# A helical minibinder against amidotransferase subunit B

A lone phenylalanine sits among the leucines of this binding site on bacterial aspartyl/glutamyl-tRNA(Asn/Gln) amidotransferase subunit B. It is the only aromatic residue in a patch of helices and loop that also offers asparagines, serines and a few charged side chains. Facing it is a helical minibinder of 87 residues. All structures and outcomes here are predicted by computation, and none comes from an experiment.

Target sequence: MAAKTSSNWILTELLAVLNTKNLAIESSPVPPESFARLLRLIEDGTLSGKMAKDVLGMMFDTGKDAETIVKEKGLVQVSDTSLIEKAVEKAIAANPRAVEEFKAGKQKALGAIVGFVMKETQGKANPQLTNEILRRKLG

Starting binder sequence: SNEGLRKLSRLENFFNLTRGYVEAIKKEGLPMTKEFKEALKAQFRIIIKMVDKVGEKYKDDEFAEEIEKFAKDLKKEIRKEIKKLEQ

Folding the sequences together gives this model.
Amino acid sequence: MAAKTSSNWILTELLAVLNTKNLAIESSPVPPESFARLLRLIEDGTLSGKMAKDVLGMMFDTGKDAETIVKEKGLVQVSDTSLIEKAVEKAIAANPRAVEEFKAGKQKALGAIVGFVMKETQGKANPQLTNEILRRKLG
Amino acid sequence: SNEGLRKLSRLENFFNLTRGYVEAIKKEGLPMTKEFKEALKAQFRIIIKMVDKVGEKYKDDEFAEEIEKFAKDLKKEIRKEIKKLEQ
Repeated sequence: MAAKTSSNWILTELLAVLNTKNLAIESSPVPPESFARLLRLIEDGTLSGKMAKDVLGMMFDTGKDAETIVKEKGLVQVSDTSLIEKAVEKAIAANPRAVEEFKAGKQKALGAIVGFVMKETQGKANPQLTNEILRRKLG
Repeated sequence: SNEGLRKLSRLENFFNLTRGYVEAIKKEGLPMTKEFKEALKAQFRIIIKMVDKVGEKYKDDEFAEEIEKFAKDLKKEIRKEIKKLEQ
């Protein structure tokens, strides 16, 4: 149920947008094949459901295909927690002062560590998941 | 005027677009879930209602006979698609 929820609601969202734009639209800004490619990106884990909603909105606004938008915006989800954890371990080892400051209560110190993780993952790590893992390990 | 026929042509395009999403999902090997089927059937029923409204609005039009035939044929095709999704 939960694993299928994001792809199920995205079709409903597409149809709702088409209905809202009324019958004056001779063709969809999101052609059927483009929509199916978006669904495939969700199914293979490239996009989370939340990311896919944003991509669908941009597809309607620009007429661009999902893969083009993902490439231009760098919207590739890093879903392997062990890869993020490895980057976090490197960040902790490389930033001992920031780690010490965070443990002493300086919340701003976490930003330097998160910044290192983002750099290590070429900007692809989910920042919220990164924060979660860091707080779990350090707090 | 041709307004009734133009509106039916736009509804036919909307039907074909909706049918295109069904076919693209199938072609990609993606699951046609119960929730997808229900959403698509609901969309097809919305289009049928819009076709009915055009038929009523233009019943006294100079092209009323053509409009009635177009509407009847289009609804028949839409109902075929709904039936396919029920299987």

That phenylalanine is target Phe35. In the starting design, Tyr21 on the binder's first helix lies against it and hydrogen-bonds to target Ser28 and the backbone of Val30. Binder Glu28 forms a salt bridge with target Arg40, and a loop then leads into the second helix, which runs past target Asn8, Leu11, Leu15 and Asn19. Every change below is made in the binder, on the best design so far.

## The second helix and the loop before it

Leu40Met and Gln43Leu together rank far worse than the starting design. Binder Leu40 originally rests on target Leu11, while Gln43 lies against target Leu15 and hydrogen-bonds to Asn19. Leucine's side chain cannot make that bond, which may be part of the cost, but the new complex cannot be modelled reliably and either change could be responsible.

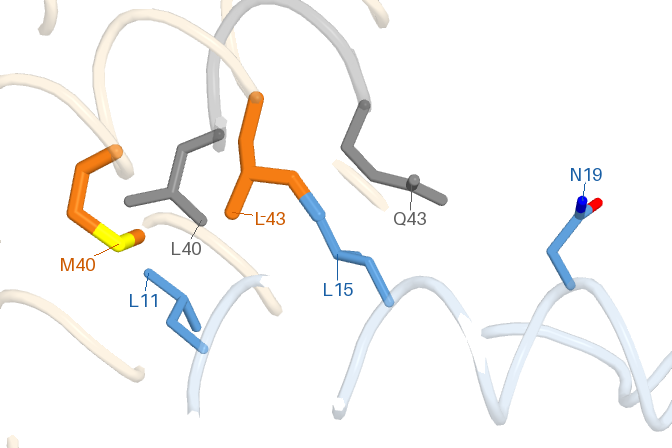
Gln43Leu and Leu40Met near target Leu11, Leu15 and Asn19, with old side chains gray, new ones orange and target residues blue. Dashes in these pictures mark polar contacts in a single prediction; the text counts only contacts that most of the models share.

Pro31Lys ranks worse. The proline, in the binder's loop, only grazes target Lys4, and the lysine variant has no dependable placement. Losing proline's rigidity or bringing like charges together could each be unfavorable.

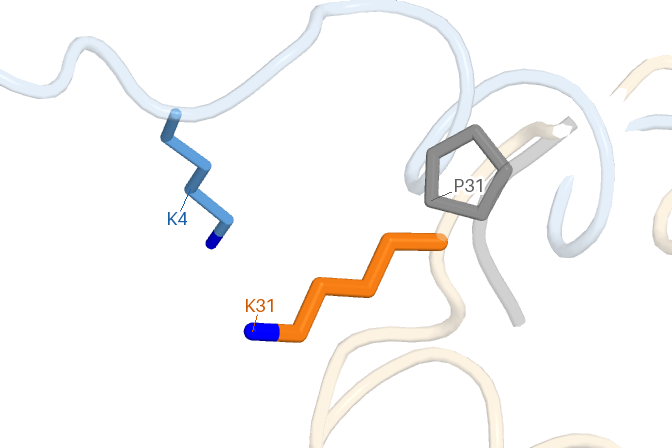
Pro31Lys beside target Lys4.

With Leu30Ile the design ranks worse, so the starting sequence stays. Binder Leu30 nestles against target Leu39, Arg40 and Glu43. Isoleucine is just as large but branches closer to the backbone, so shape probably matters here, although the variant's structure is too uncertain to show how.

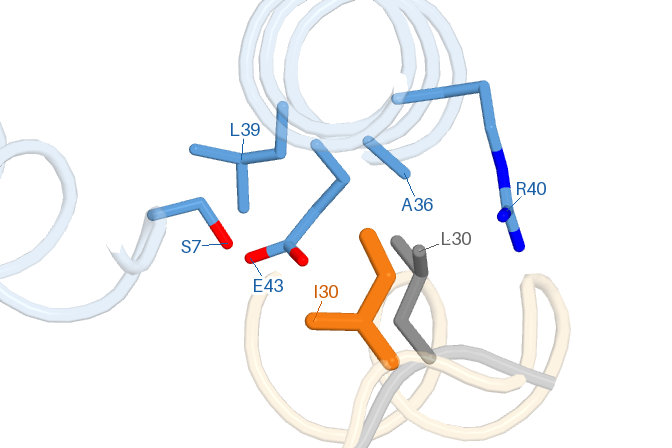
Leu30Ile among target Ala36, Leu39, Arg40 and Glu43.

## Around the target's loop and the rim of the site

Ala24Gly with Met50Arg ranks better, and both changes are carried forward. Binder Ala24 sat against target Pro32, whereas glycine only brushes Pro32 and Ala36. Met50 touched target Leu23, whereas arginine finds no lasting partner.

The binder also shifts. Its Asn13 gains a hydrogen bond to the backbone of target Leu23, its Phe14 moves from target Leu18 to Leu15, and its Leu17 leaves target Ser28 and Pro32 for Ile25. The benefit may lie in this new seating, but neither change can be credited alone.

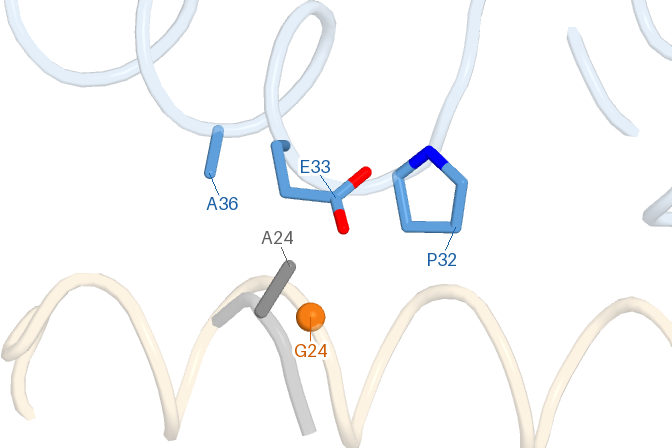
Ala24Gly near target Pro32, Glu33 and Ala36.

Combining Lys27Asn and Pro31Ile gives a design that ranks far worse. Binder Lys27 has no consistent contact, and Pro31 now just brushes target Glu43, so direct contacts explain little. The variant cannot be placed with confidence. Both replacements of Pro31 accompany a decline, which hints that proline helps shape the loop, though Lys27Asn may contribute here.

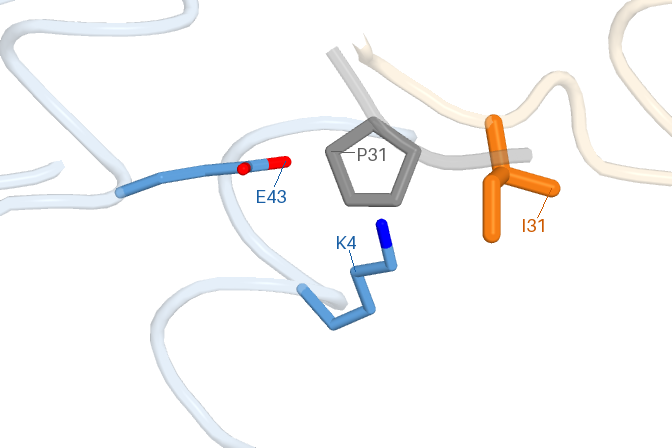
Pro31Ile with target Lys4 and Glu43.

Asn13His ranks worse. In the best design so far, binder Asn13 hydrogen-bonds to the backbone of target Leu23. A histidine ring is bulkier than an amide and presents its nitrogens differently, so it may not reproduce that bond. No trustworthy structure emerges to confirm this.

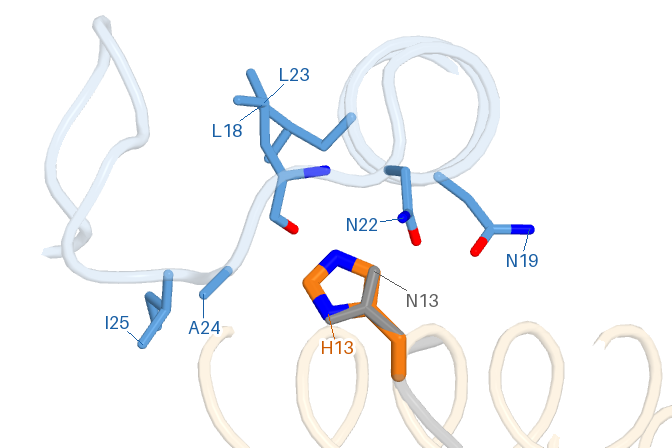
Asn13His, laid onto the earlier design's pose, near target Asn22, Leu23 and Ala24.

## The leucine-rich face

With Leu40Phe, the design ranks better and becomes the best so far. Binder Leu40 had lost steady contact with the target, and phenylalanine reaches target Leu11, plausibly because the larger ring spans the gap to this hydrophobic surface.

The binder shifts again, bringing its Phe14 onto target Leu18, its Leu17 onto target Pro32 and its Leu30 onto target Glu43. Binder Phe14 and Thr18 leave target Leu15, and the hydrogen bond from binder Asn13 disappears, so that bond is evidently dispensable in this arrangement.

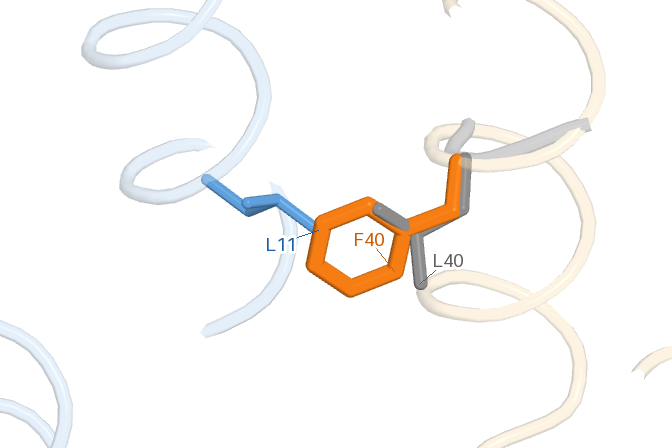
Leu40Phe beside target Leu11, with the old binder laid onto the new pose.

Leu17Asn paired with Gln43Phe ranks far worse. Binder Leu17 lies against target Ser28 and Pro32, and Gln43 still meets target Leu15 and Asn19. The pair makes a hydrophobic position polar and removes a hydrogen-bonding amide. No reliable complex results, and the two effects cannot be separated.

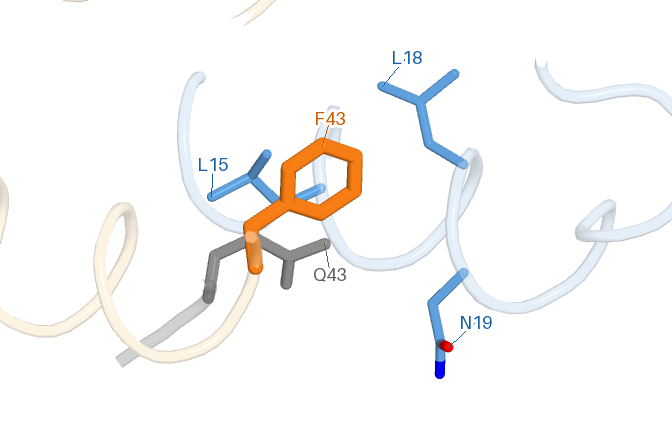
Gln43Phe near target Leu15, Leu18 and Asn19.

## The polar edges

Arg10Met leaves the ranking about the same and is not kept. Binder Arg10 has no regular partner, and methionine only skims target Asn22. Elsewhere, binder Thr33 loses its hydrogen bond to target Asn8. Position 10 seems too peripheral in this design to matter much.

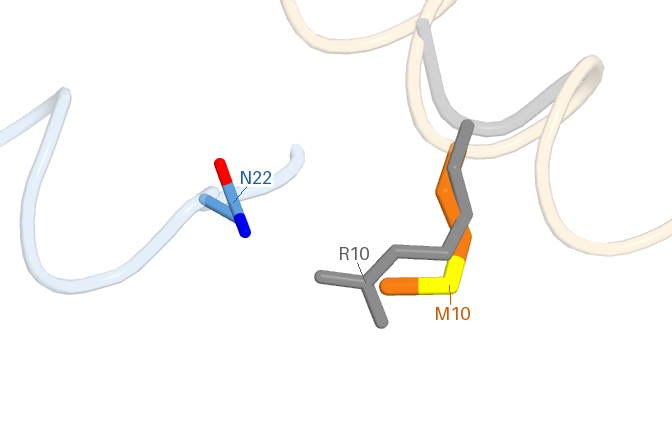
Arg10Met beside target Asn22.

Glu28Asp ranks worse. Both side chains lie against target Ala36 and Arg40, and both designs have a backbone hydrogen bond between this position and Arg40. Aspartate even adds a salt bridge to that arginine, which glutamate lacks at this stage, and binder Arg50 gains a hydrogen bond to target Asn19. However, binder Leu30 loses contact with target Arg40. The shorter acid may engage the arginine at the expense of neighboring packing.

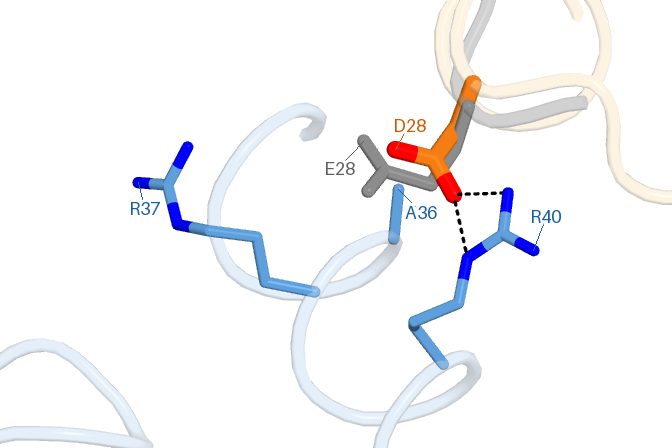
Glu28Asp with target Ala36, Arg37 and Arg40.

## The first helix beside target Leu18

The Leu17Trp design ranks far worse. Leucine contacts target Ser28 and Pro32, while tryptophan leaves Pro32 and spreads over Ile25, Ser27 and Ser28. The hydrogen bond from binder Thr33 to target Asn8 also goes, but Arg10Met lost it without penalty. More likely, the large indole fits poorly against the target's loop.

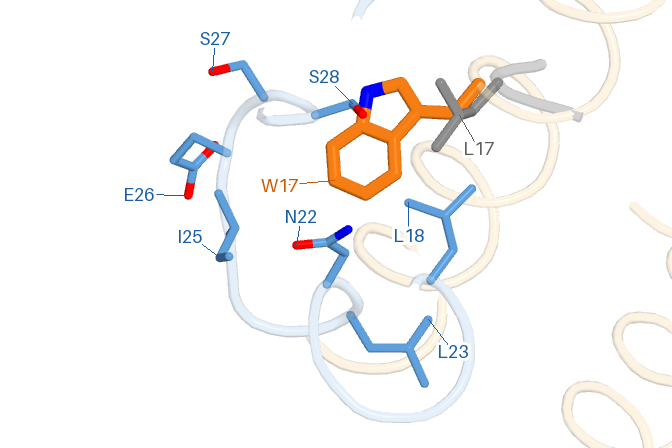
Leu17Trp near target Leu18, Ile25, Ser27 and Ser28.

Glu3Asp and Phe14Leu together rank better, and both are kept. Binder position 3 makes no sustained contact with either acid. Leu14 rests on target Leu18, as phenylalanine did, but its neighbors gain partners: binder Arg10 meets target Asn22, Asn13 meets target Ala24, and Leu17 meets target Leu23. The smaller side chain may let the helix settle against the target's loop. The bond between binder Thr33 and target Asn8 is lost here too.

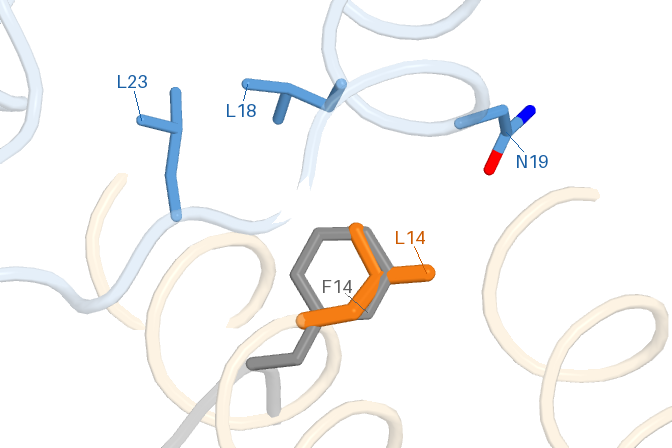
Phe14Leu with target Leu18, Asn19 and Leu23.

Leu14Phe, which restores the ring while retaining Asp3, ranks worse. Phenylalanine touches target Ile25 as well as Leu18, yet the newly gained contacts of binder Arg10, Asn13 and Leu17 all vanish. This isolates position 14 and supports the idea that leucine helps by leaving its neighbors room to approach. Leu14 stays.

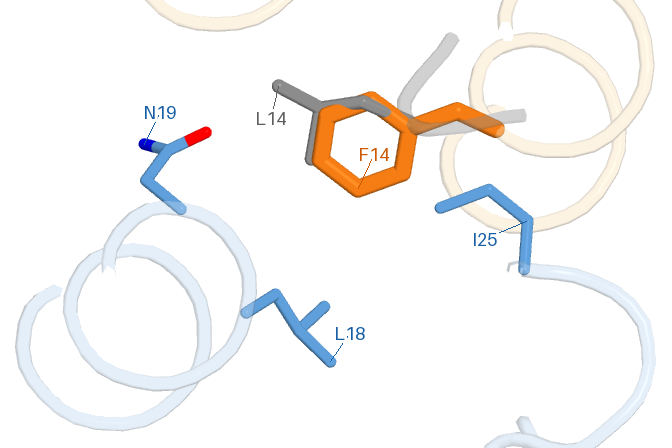
Leu14Phe with target Leu18, Asn19 and Ile25.

## The second helix along target Leu11 and Leu15

Phe36Ile ranks better and is carried forward. Binder Phe36 spreads across target Ser7, Asn8, Leu11 and Leu39, while isoleucine keeps only Leu11. The contacts alone do not explain the gain, though a compact hydrophobic side chain may be easier to accommodate one turn from binder Phe40.

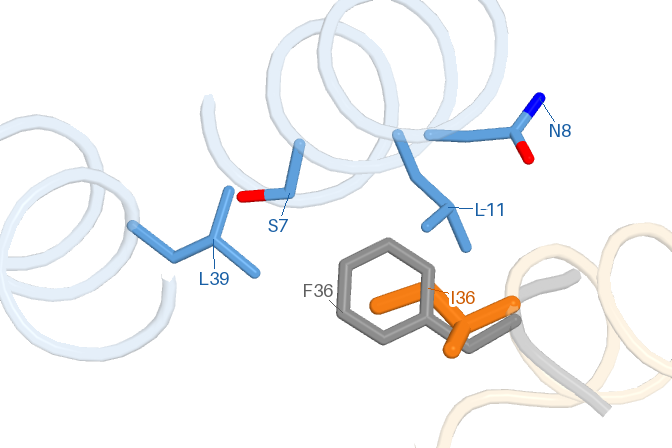
Phe36Ile among target Ser7, Asn8, Leu11 and Leu39.

With Gln43Asn, the design ranks far worse. Asparagine still touches target Leu15 but loses glutamine's hydrogen bond to Asn19. Elsewhere, binder Leu14 gains contact with target Asn19, and binder Glu28 stops packing against target Arg40. The same amide on a chain one carbon shorter apparently cannot reach its partner.

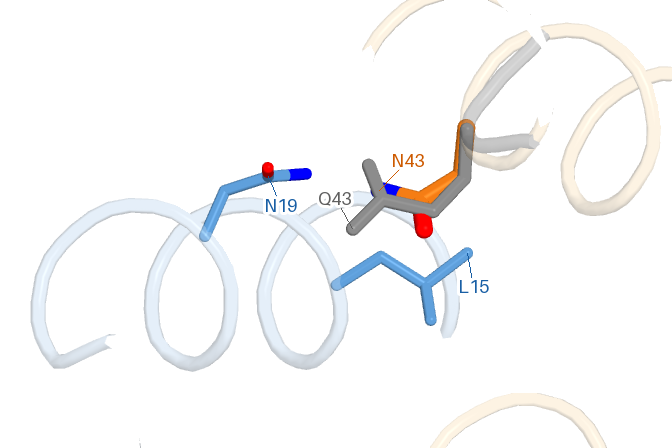
Gln43Asn beside target Leu15 and Asn19.

## The first helix against the target's loop

Leu17Ile ranks far worse. Binder Leu17 now fits against target Leu18, Ile25 and Ser28, whereas isoleucine makes only glancing contact with Leu15, Leu18, Leu23 and Ile25. Farther along, binder Glu28 loses its packing and salt bridge with target Arg40, and binder Leu30 leaves target Glu43. Taken with the tryptophan result, this suggests that the position needs leucine's shape as well as its hydrophobicity.

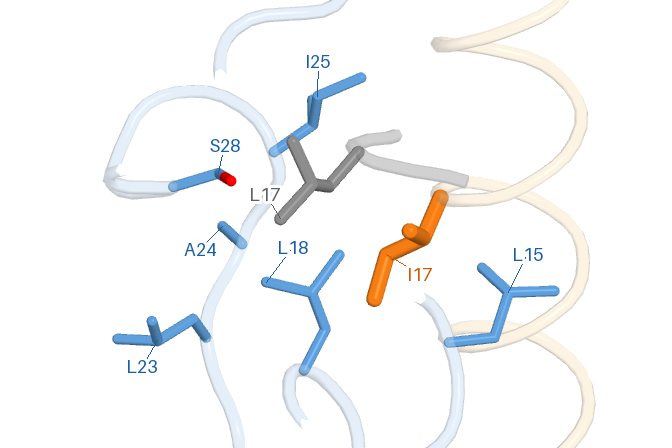
Leu17Ile among target Leu15, Leu18, Leu23, Ile25 and Ser28.

A design carrying Tyr21Arg and Gly29Val ranks far worse. Binder Tyr21 sets its ring among target Leu14, Leu18, Pro32 and Phe35 while hydrogen-bonding to Ser28 and the Val30 backbone. Arginine would bring a charge into this largely nonpolar hollow. Binder Gly29 only grazes target Arg40, but valine could strain the loop it occupies. Either explanation is possible, as the changes come together and the variant's placement is uncertain.

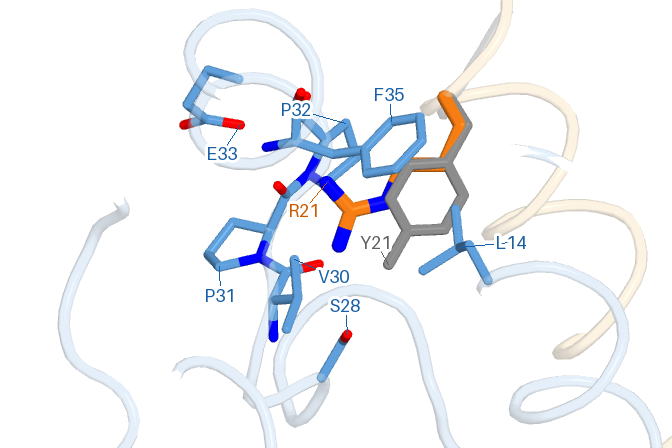
Tyr21Arg, laid onto the earlier design's pose, near target Leu14, Ser28, Val30, Pro32 and Phe35.

## Opposite target Asn19

Gln43Thr with Lys69Glu ranks far worse. Binder Lys69, on the third helix, has no persistent target contact, while Gln43 engages target Leu15 and Asn19. No convincing arrangement is predicted for the variant. Threonine is probably too short to replace glutamine, although the charge reversal could also disturb the binder itself.

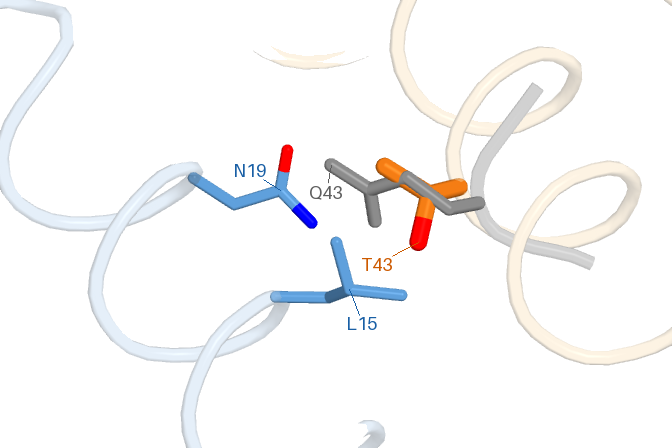
Gln43Thr near target Leu15 and Asn19.

Gln43Glu ranks far worse. Glutamate keeps both the contact with target Leu15 and a hydrogen bond to Asn19, so the local contacts do not explain the drop. Binder Arg50 gains a hydrogen bond to target Asn19, and binder Glu28 loses its packing against target Arg40. One plausible cost is stripping water from a charged group beside a leucine. Across its variants, position 43 appears to need length, polarity and neutrality together.

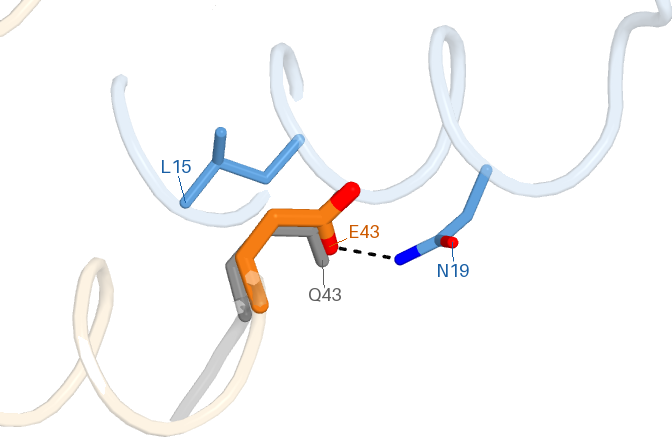
Gln43Glu with target Leu15 and Asn19.

## The whole interface

The best design overall is the one produced by Phe36Ile. It carries Glu3Asp, Phe14Leu, Ala24Gly, Phe36Ile, Leu40Phe and Met50Arg, ranks far better than the start, and has a confidently predicted interface.

Final binder sequence: SNDGLRKLSRLENLFNLTRGYVEGIKKEGLPMTKEIKEAFKAQFRIIIKRVDKVGEKYKDDEFAEEIEKFAKDLKKEIRKEIKKLEQ

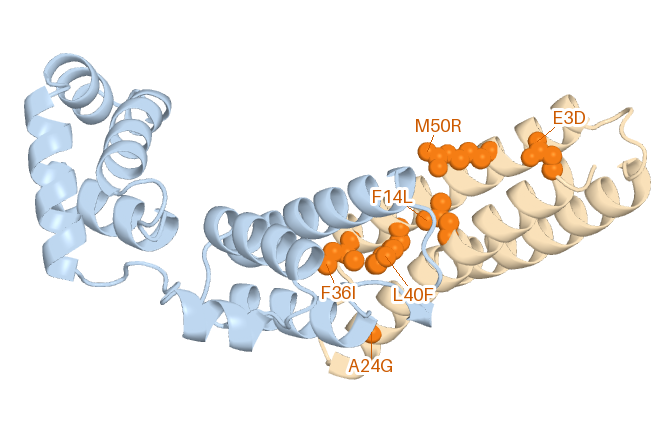
The final complex, with the target pale blue, the binder pale orange and side chains that differ from the start as orange spheres.

On the binder's first helix, the predictions favor leucines at 14 and 17 against target Leu18 and the adjoining loop. The favored design also keeps Tyr21, whose ring meets target Phe35 and whose hydroxyl can bond to that loop. Near target Arg40, the preference is for glutamate at binder position 28 and leucine at 30, with Pro31 retained.

On the second helix, the predictions favor a compact isoleucine at 36 and a larger phenylalanine at 40, both against target Leu11, and glutamine's long, neutral amide at 43 for target Asn19. Binder Arg50 also reaches Asn19 in the final model, though its benefit cannot be separated from that of Gly24.

The predictions argue against aromatic bulk at binder positions 14, 17 and 36, isoleucine in place of leucine at 17 or 30, a shorter side chain at 28 or 43, and a negative charge at 43. On this target, the modelled fit of each side chain appears to matter more than how many neighbors it touches.